# Swapping side chains on a nanobody against pantoate–beta-alanine ligase

The nanobody covers a patch of a Bacillaceae pantoate–beta-alanine ligase made mostly of beta strands and neighbouring loops, where greasy side chains lie among acidic and basic ones. All structures and binding effects here come from computation, not measurement.

Target: MIENLNFPTVLRPIPTVREPEDLAKSSRNVNLSEQERQEAPLIYRALTEAKAMMEQGKRDQQAILAHVQSVIHQSQHAEIDYIELLSYPQLEALPTLKGQVILACAVKFERVRLIDNVLVDL

Starting nanobody: QVQLVESGGGLVQAGGSLRLSCAASGITGRILLMAWYRQDPGKQRALVARISAAGRTYYDDSVKGRFTISRDNAKNTVHLQMNSLKPEDTAVYYCNAEEVGAHDDYWGQGTQVTVSS

This is the structural model for those sequences.
Amino acid sequence: MIENLNFPTVLRPIPTVREPEDLAKSSRNVNLSEQERQEAPLIYRALTEAKAMMEQGKRDQQAILAHVQSVIHQSQHAEIDYIELLSYPQLEALPTLKGQVILACAVKFERVRLIDNVLVDL
Amino acid sequence: QVQLVESGGGLVQAGGSLRLSCAASGITGRILLMAWYRQDPGKQRALVARISAAGRTYYDDSVKGRFTISRDNAKNTVHLQMNSLKPEDTAVYYCNAEEVGAHDDYWGQGTQVTVSS
Repeated sequence: MIENLNFPTVLRPIPTVREPEDLAKSSRNVNLSEQERQEAPLIYRALTEAKAMMEQGKRDQQAILAHVQSVIHQSQHAEIDYIELLSYPQLEALPTLKGQVILACAVKFERVRLIDNVLVDL
Repeated sequence: QVQLVESGGGLVQAGGSLRLSCAASGITGRILLMAWYRQDPGKQRALVARISAAGRTYYDDSVKGRFTISRDNAKNTVHLQMNSLKPEDTAVYYCNAEEVGAHDDYWGQGTQVTVSS
């Protein structure tokens, strides 16, 4: 029984093609209303601010997730579908933030659901 | 390319059970989320249940206590056990998957569930 568990497969997110508003490129962007399109960049901003918090030493998961929620809730139209903070690449719940983690979210607008994520090395 | 294939739909009497299955193939990364949606004639697709890679689940209020979502991460499969079926559960059910790093999700072709009274 030989498992290649020590082979480091770094499952990095594929680089996102970003529109000028820091909006993840997606076939669904055409379904956003103009006001929703102006608000959608809050998703990427929320994730990158939370990444910066963790890079600066923040380890309180509740506070990190609350920050993501507060930034996205600046949109009048966004409904948070999920926010997940998991080990990477294992995608397991983390009782303590350590190692490589992924912060992912999905946000619903009236006719479209947007997905984004960031990878953080701790 | 990623493909999702549903099975297990069909005709059942009210109060009965069905188990839906969905297998994902062509996956190059890890699947973060798998879900079941359903679509009534003339309406938009609605989330029924979702499960993350870590096992965290969500259910629409209309199915809580009757439906159970589960997944097998090694096989990239998701299941929906549907118990105590009602005529209102009649719909086309779609499998959905979100791959890590992708900004679009993937959809199956759908499977019909018909619950007769």

Numbering is sequential along each chain, with no antibody scheme. At the outset, the binder's CDR1 and CDR2 meet the target's Asp81, Tyr82, Glu84 and the loop from Pro89 to Glu92, while CDR3 extends to Arg28, Arg113 and Ile115. Each candidate applies swaps to the incumbent, the best binder so far.

1. With Leu33Val and His103Thr in place, the binder is predicted to outperform the starting design and becomes the incumbent. Val33 rests on the target's Tyr82, as leucine did. His103 lay against the target's Ala24, whereas Thr103 only grazes its Asn6 and Phe7. Smaller side chains may let the binder settle into its shifted pose, but their contributions cannot be separated.

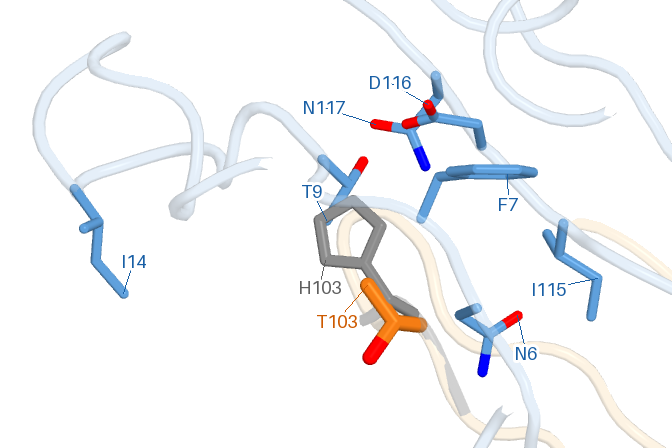
His103Thr near the target's Asn6, Phe7 and Ile115, with the old side chain gray, the new one orange and target residues blue. Only one of the repeated predictions is pictured each time, with dashes for its possible hydrogen bonds; the description keeps to bonds found in a majority of the models.

2. If Tyr58Asp, Glu98Val and Ala102Ile are applied, predicted binding goes up, and all three are kept. Position 98 gives up a hydrogen bond to the target's Tyr82 and a salt bridge to its Arg113, retaining contact with Ile115, a natural partner for valine. The pose moves, and the binder's Tyr37 and Asn96 now hydrogen-bond to Arg113, perhaps compensating. Position 58 has no lasting contact either way, and 102 only brushes the target.

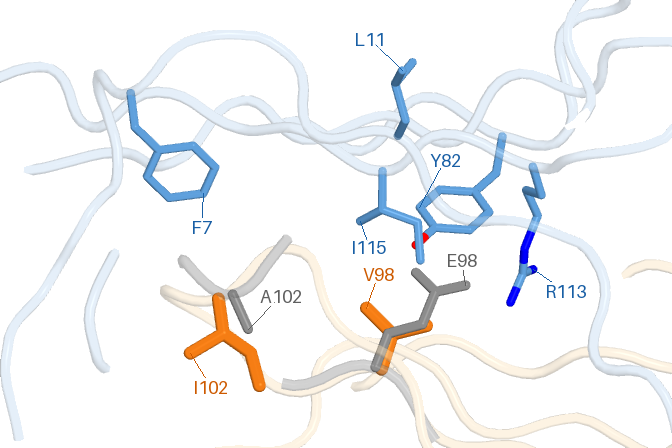
Glu98Val and Ala102Ile with the target's Leu11, Tyr82, Arg113 and Ile115.

3. Following Asp104Glu, the binder is expected to bind about as tightly as the incumbent, which stays. Aspartate had no stable partner, and the longer glutamate merely skims the target's Ser26, Ser27 and Ile115.

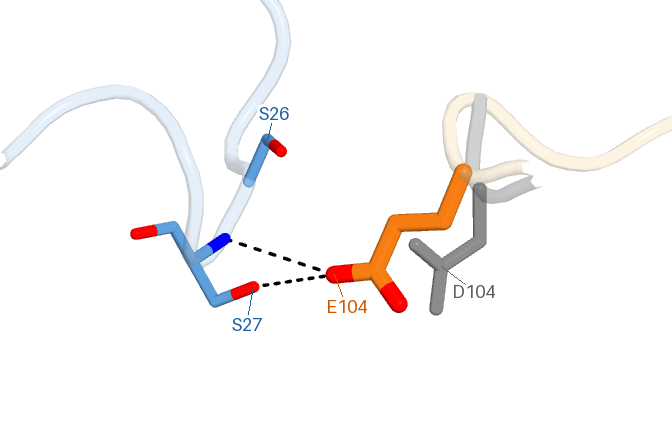
Asp104Glu beside the target's Ser26 and Ser27, with the old binder laid onto the new pose.

4. Benchmarked against the incumbent, the Ala53Ile, Asp104Asn and Asp105Leu variant ranks far lower for predicted binding and is dropped. It has no reliable pose, so its contacts are unknown. Previously, Ala53 touched the target's Leu91 and Asp105 paired with its Arg113. Leucine cannot form that salt bridge, which is one possible cause.

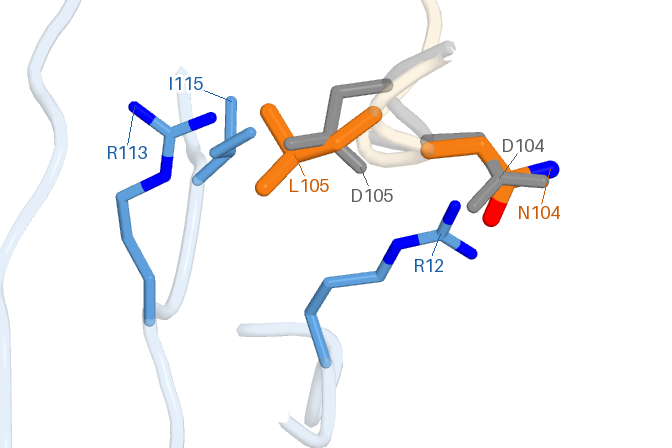
Asp105Leu and Asp104Asn near the target's Arg12, Arg113 and Ile115, with the variant laid onto the earlier design's pose.

5. For Asp105Phe, modelled binding is far worse than the incumbent's, and aspartate stays. The ring lies against the target's Ala106, Arg113 and Ile115 but cannot pair with a charge. As the pose changes, the binder also loses Tyr37's hydrogen bond to Arg113 and Arg50's salt bridge to Asp81. This lone swap suggests that extra packing cannot replace the acid at 105.

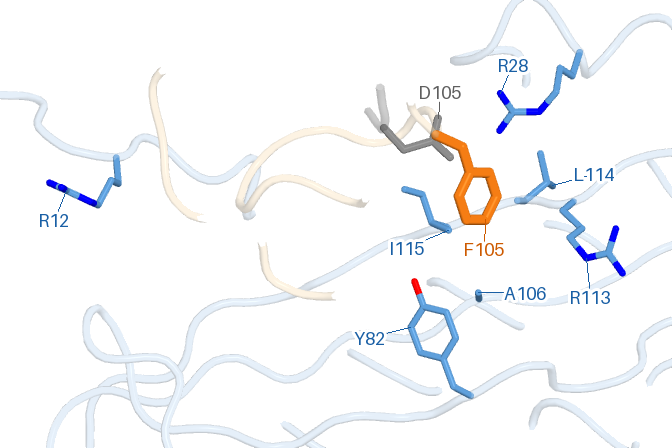
Asp105Phe among the target's Ala106, Arg113 and Ile115.

6. With Val33Leu and Thr103Arg in place, the binder is predicted to underperform the incumbent, and both are discarded. Leu33 reaches the target's Glu84 as well as Tyr82. Position 103 moves from the target's Ile115, where threonine had settled, to its Asp116. The pose shifts, and the contacts do not reveal which enlargement is costly.

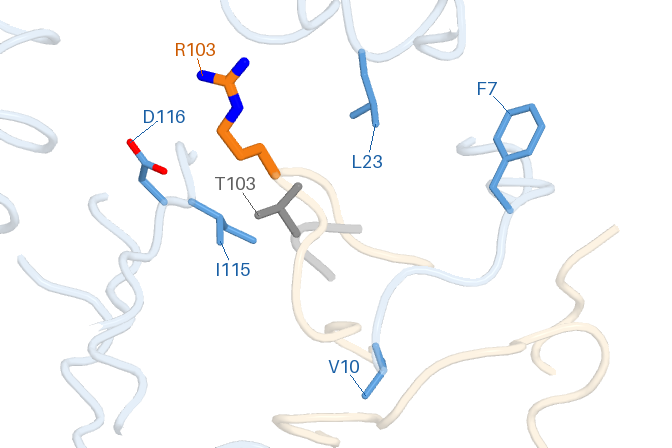
Thr103Arg near the target's Phe7, Ile115 and Asp116.

7. If Ser52Phe is applied, predicted binding rises sharply, giving a new incumbent. In CDR2, serine scarcely reached the target's Glu84, while phenylalanine lies against both Glu84 and Tyr82. The ring probably fills unused space beside the tyrosine. The pose adjusts too, bringing the binder's Val100 onto the target's Ile102 and the backbone of Gly101 into a hydrogen bond with the target's Asn117.

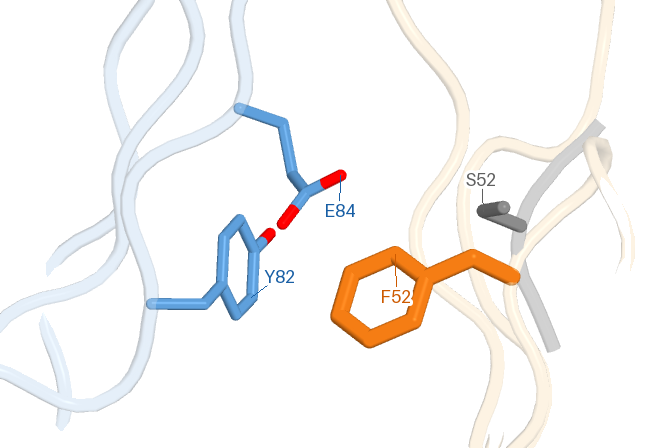
Ser52Phe with the target's Tyr82 and Glu84.

8. Following Leu32Tyr, Val33Phe and Arg50Asn, the binder is expected to bind far less tightly, so the incumbent stands. All three original residues touched the target's Tyr82, and none of the replacements does. Tyr32 hydrogen-bonds to the target's Glu84, Phe33 moves to Ile115, and Asn50 bonds to Arg113 in place of arginine's salt bridge with Asp81. The cluster around Tyr82 seems to have come apart.

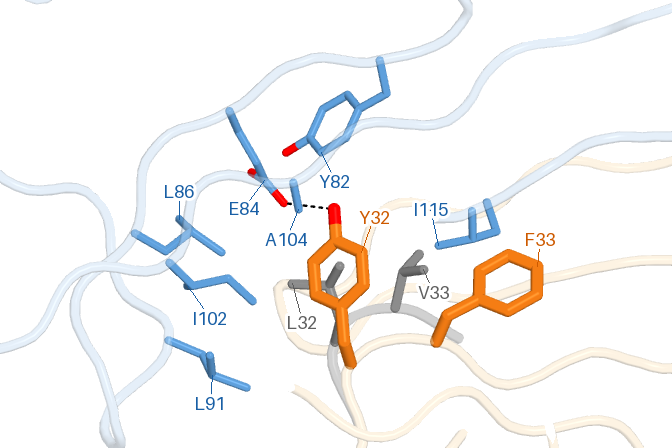
Leu32Tyr and Val33Phe with the target's Tyr82, Glu84, Ala104 and Ile115.

9. Against the incumbent, the Arg30Ile, Gly101Asn and Thr103Trp variant ranks lower for predicted binding and is set aside. Ile30 still touches the target's Leu91 but loses arginine's hydrogen bond to the Pro89 backbone. Positions 101 and 103 lose backbone hydrogen bonds to the target's Asn117 and Arg28, and Trp103 leaves Ile115 for Thr16 and Lys25. Any of these losses could contribute.

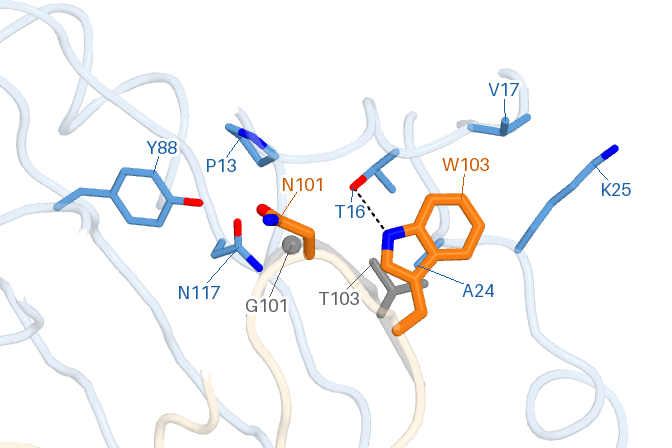
Thr103Trp and Gly101Asn near the target's Thr16, Lys25, Tyr88 and Asn117.

10. For Asp104Val, modelled binding is about equal to the incumbent's, and the swap is not kept. Aspartate only grazed the target's Arg28 and Ile115, and valine grazes just Ile115. Unlike its neighbour at 105, this acid appears dispensable.

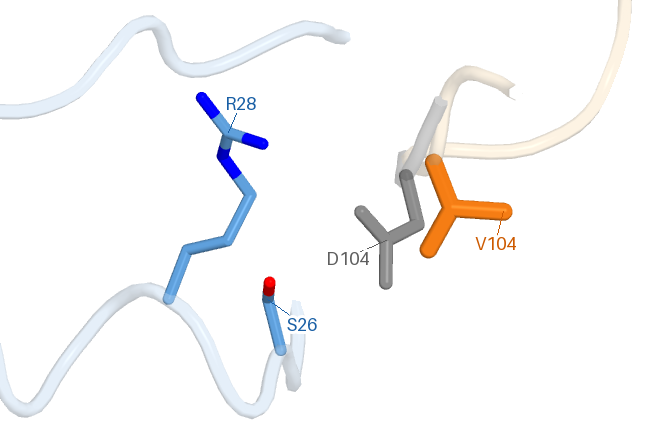
Asp104Val beside the target's Ser26 and Arg28.

11. With Arg56Gln in place, the binder is predicted to roughly match the incumbent, which remains. Arginine's salt bridge with the target's Glu84 gives way to a faint contact. Such a pair may add little when water competes for both charges.

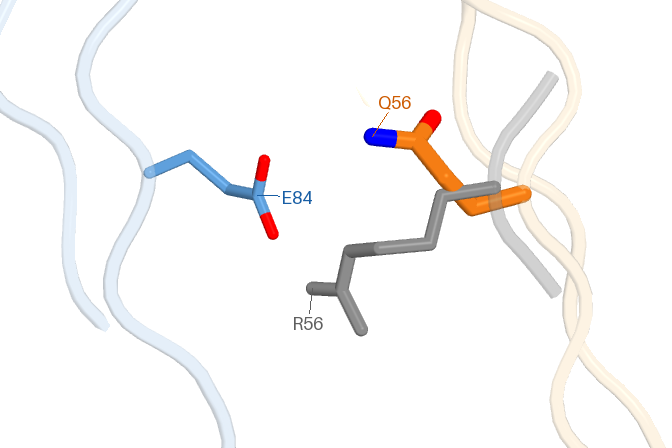
Arg56Gln with the target's Glu84.

12. If Ile102Leu is applied, predicted binding stays essentially flat, and isoleucine is retained. Both residues hydrogen-bond to the target's Asn117 through the backbone, which presumably makes side-chain branching unimportant. The binder's Gly101 loses its own bond to Asn117 without evident cost.

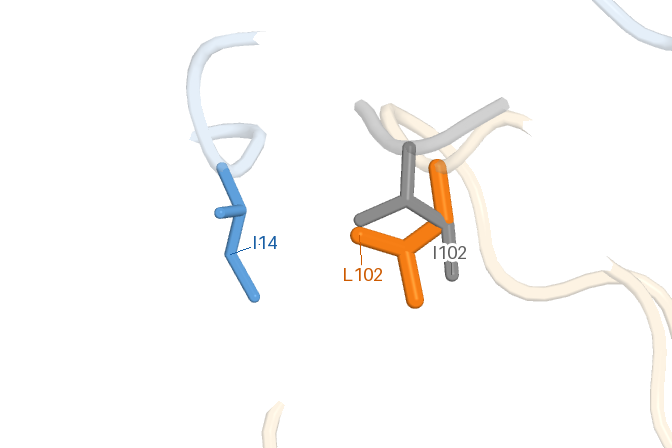
Ile102Leu next to the target's Ile14.

13. Following Arg50Val, Arg56Tyr and Gly101His, the binder is expected to bind far less tightly, and the candidate is dropped. No dependable pose emerges. The original residues bonded to the target's Asp81, Glu84 and Asn117, respectively. Since the latter two bonds have already been lost at little cost, Arg50 is a plausible suspect, though the new bulk at 56 or 101 could also interfere.

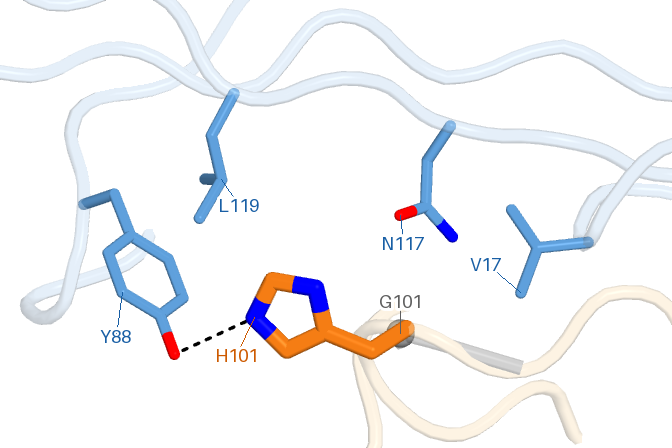
Gly101His near the target's Val17, Tyr88, Asn117 and Leu119.

14. Benchmarked against the incumbent, Ala53Trp ranks higher for predicted binding and takes its place. This CDR2 position sits on the target's Leu91 before and after, but the broad indole ring likely buries more of that greasy side chain. The gain comes even though the binder's Val100 leaves the target's Ile102 and Gly101 no longer bonds to Asn117.

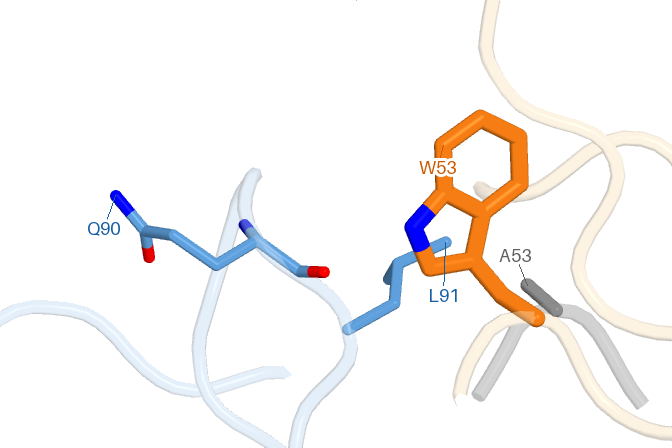
Ala53Trp with the target's Gln90 and Leu91.

15. For Arg30Ser, Val33Phe and Trp53Ala, modelled binding is far worse than the incumbent's, and none is kept. Ser30 holds the hydrogen bond to the target's Pro89 backbone but loses the one to Gln90, and Ala53 offers Leu91 only a methyl group. Phe33 touches the target's Tyr82, while the binder's Phe52 loses that contact in the altered pose, possibly crowded out.

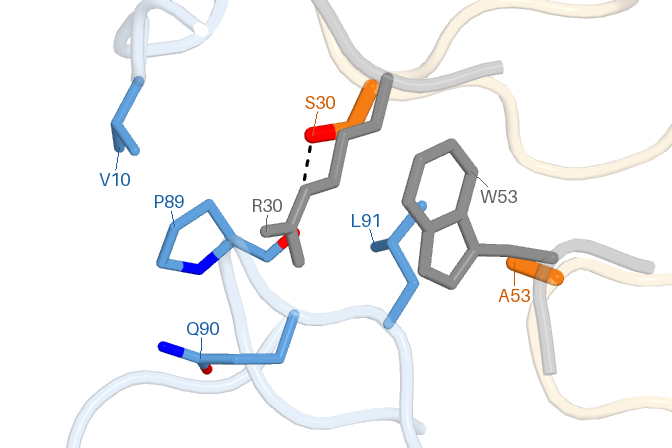
Arg30Ser and Trp53Ala with the target's Pro89, Gln90 and Leu91.

16. With Leu32Ser and Arg50Phe in place, the binder is predicted to fall far below the incumbent, which stays. Its pose is too uncertain to read. Both original residues leaned on the target's Tyr82, and Arg50 also bonded to Asp81. Serine offers little greasy surface and phenylalanine no charge, so either could be responsible.

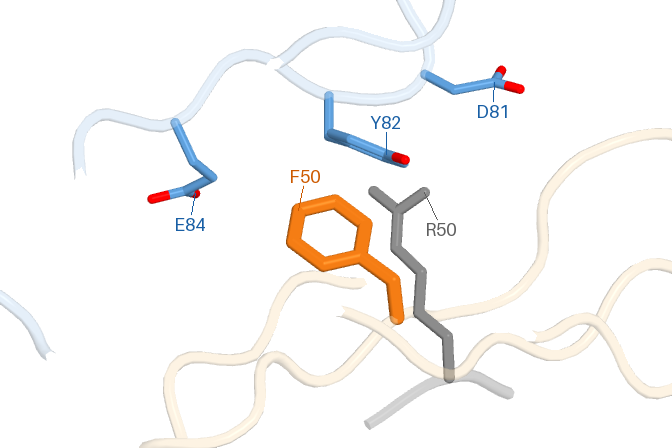
Arg50Phe near the target's Asp81, Tyr82 and Glu84.

The overall best is candidate 14, carrying Leu33Val, Ser52Phe, Ala53Trp, Tyr58Asp, Glu98Val, Ala102Ile and His103Thr. Its interface is modelled with confidence, and its predicted binding is far better than the starting design's.

Final nanobody: QVQLVESGGGLVQAGGSLRLSCAASGITGRILVMAWYRQDPGKQRALVARIFWAGRTDYDDSVKGRFTISRDNAKNTVHLQMNSLKPEDTAVYYCNAVEVGITDDYWGQGTQVTVSS

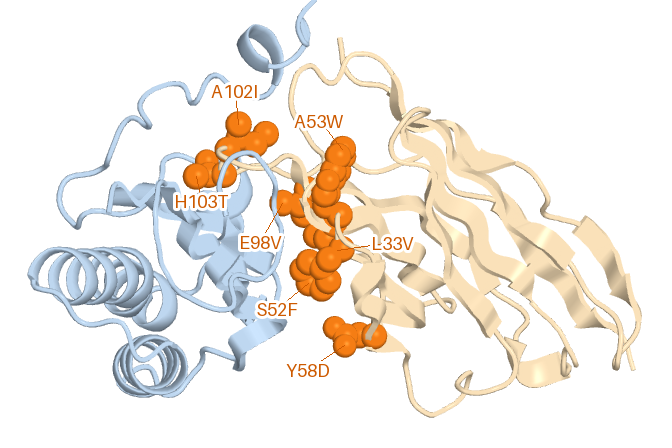
The whole final complex, with the target pale blue, the binder pale orange and side chains that differ from the start as orange spheres.

The predictions favor aromatic rings at two CDR2 positions, each supported by a lone swap: Phe52 against the target's Tyr82 and Glu84, and Trp53 on its Leu91. The binder's Leu32 and compact Val33 complete the cluster around Tyr82, while Val98 and Thr103 cover the target's Ile115.

They also favor an acid at binder position 105 facing the target's Arg113, supported by hydrogen bonds from Tyr37 and Asn96. Arg50, paired with the target's Asp81, and Arg30, bonded to its Pro89 and Gln90 backbone, look worth keeping, though neither was changed alone. Binder positions 56, 102 and 104 tolerate the single swaps tried, even though Asp104 pairs with the target's Arg28 in the final model.

The predictions argue against a greasy residue at 105 and, less certainly because other swaps came along, against replacing either of those arginines or adding bulk at 33 or 103.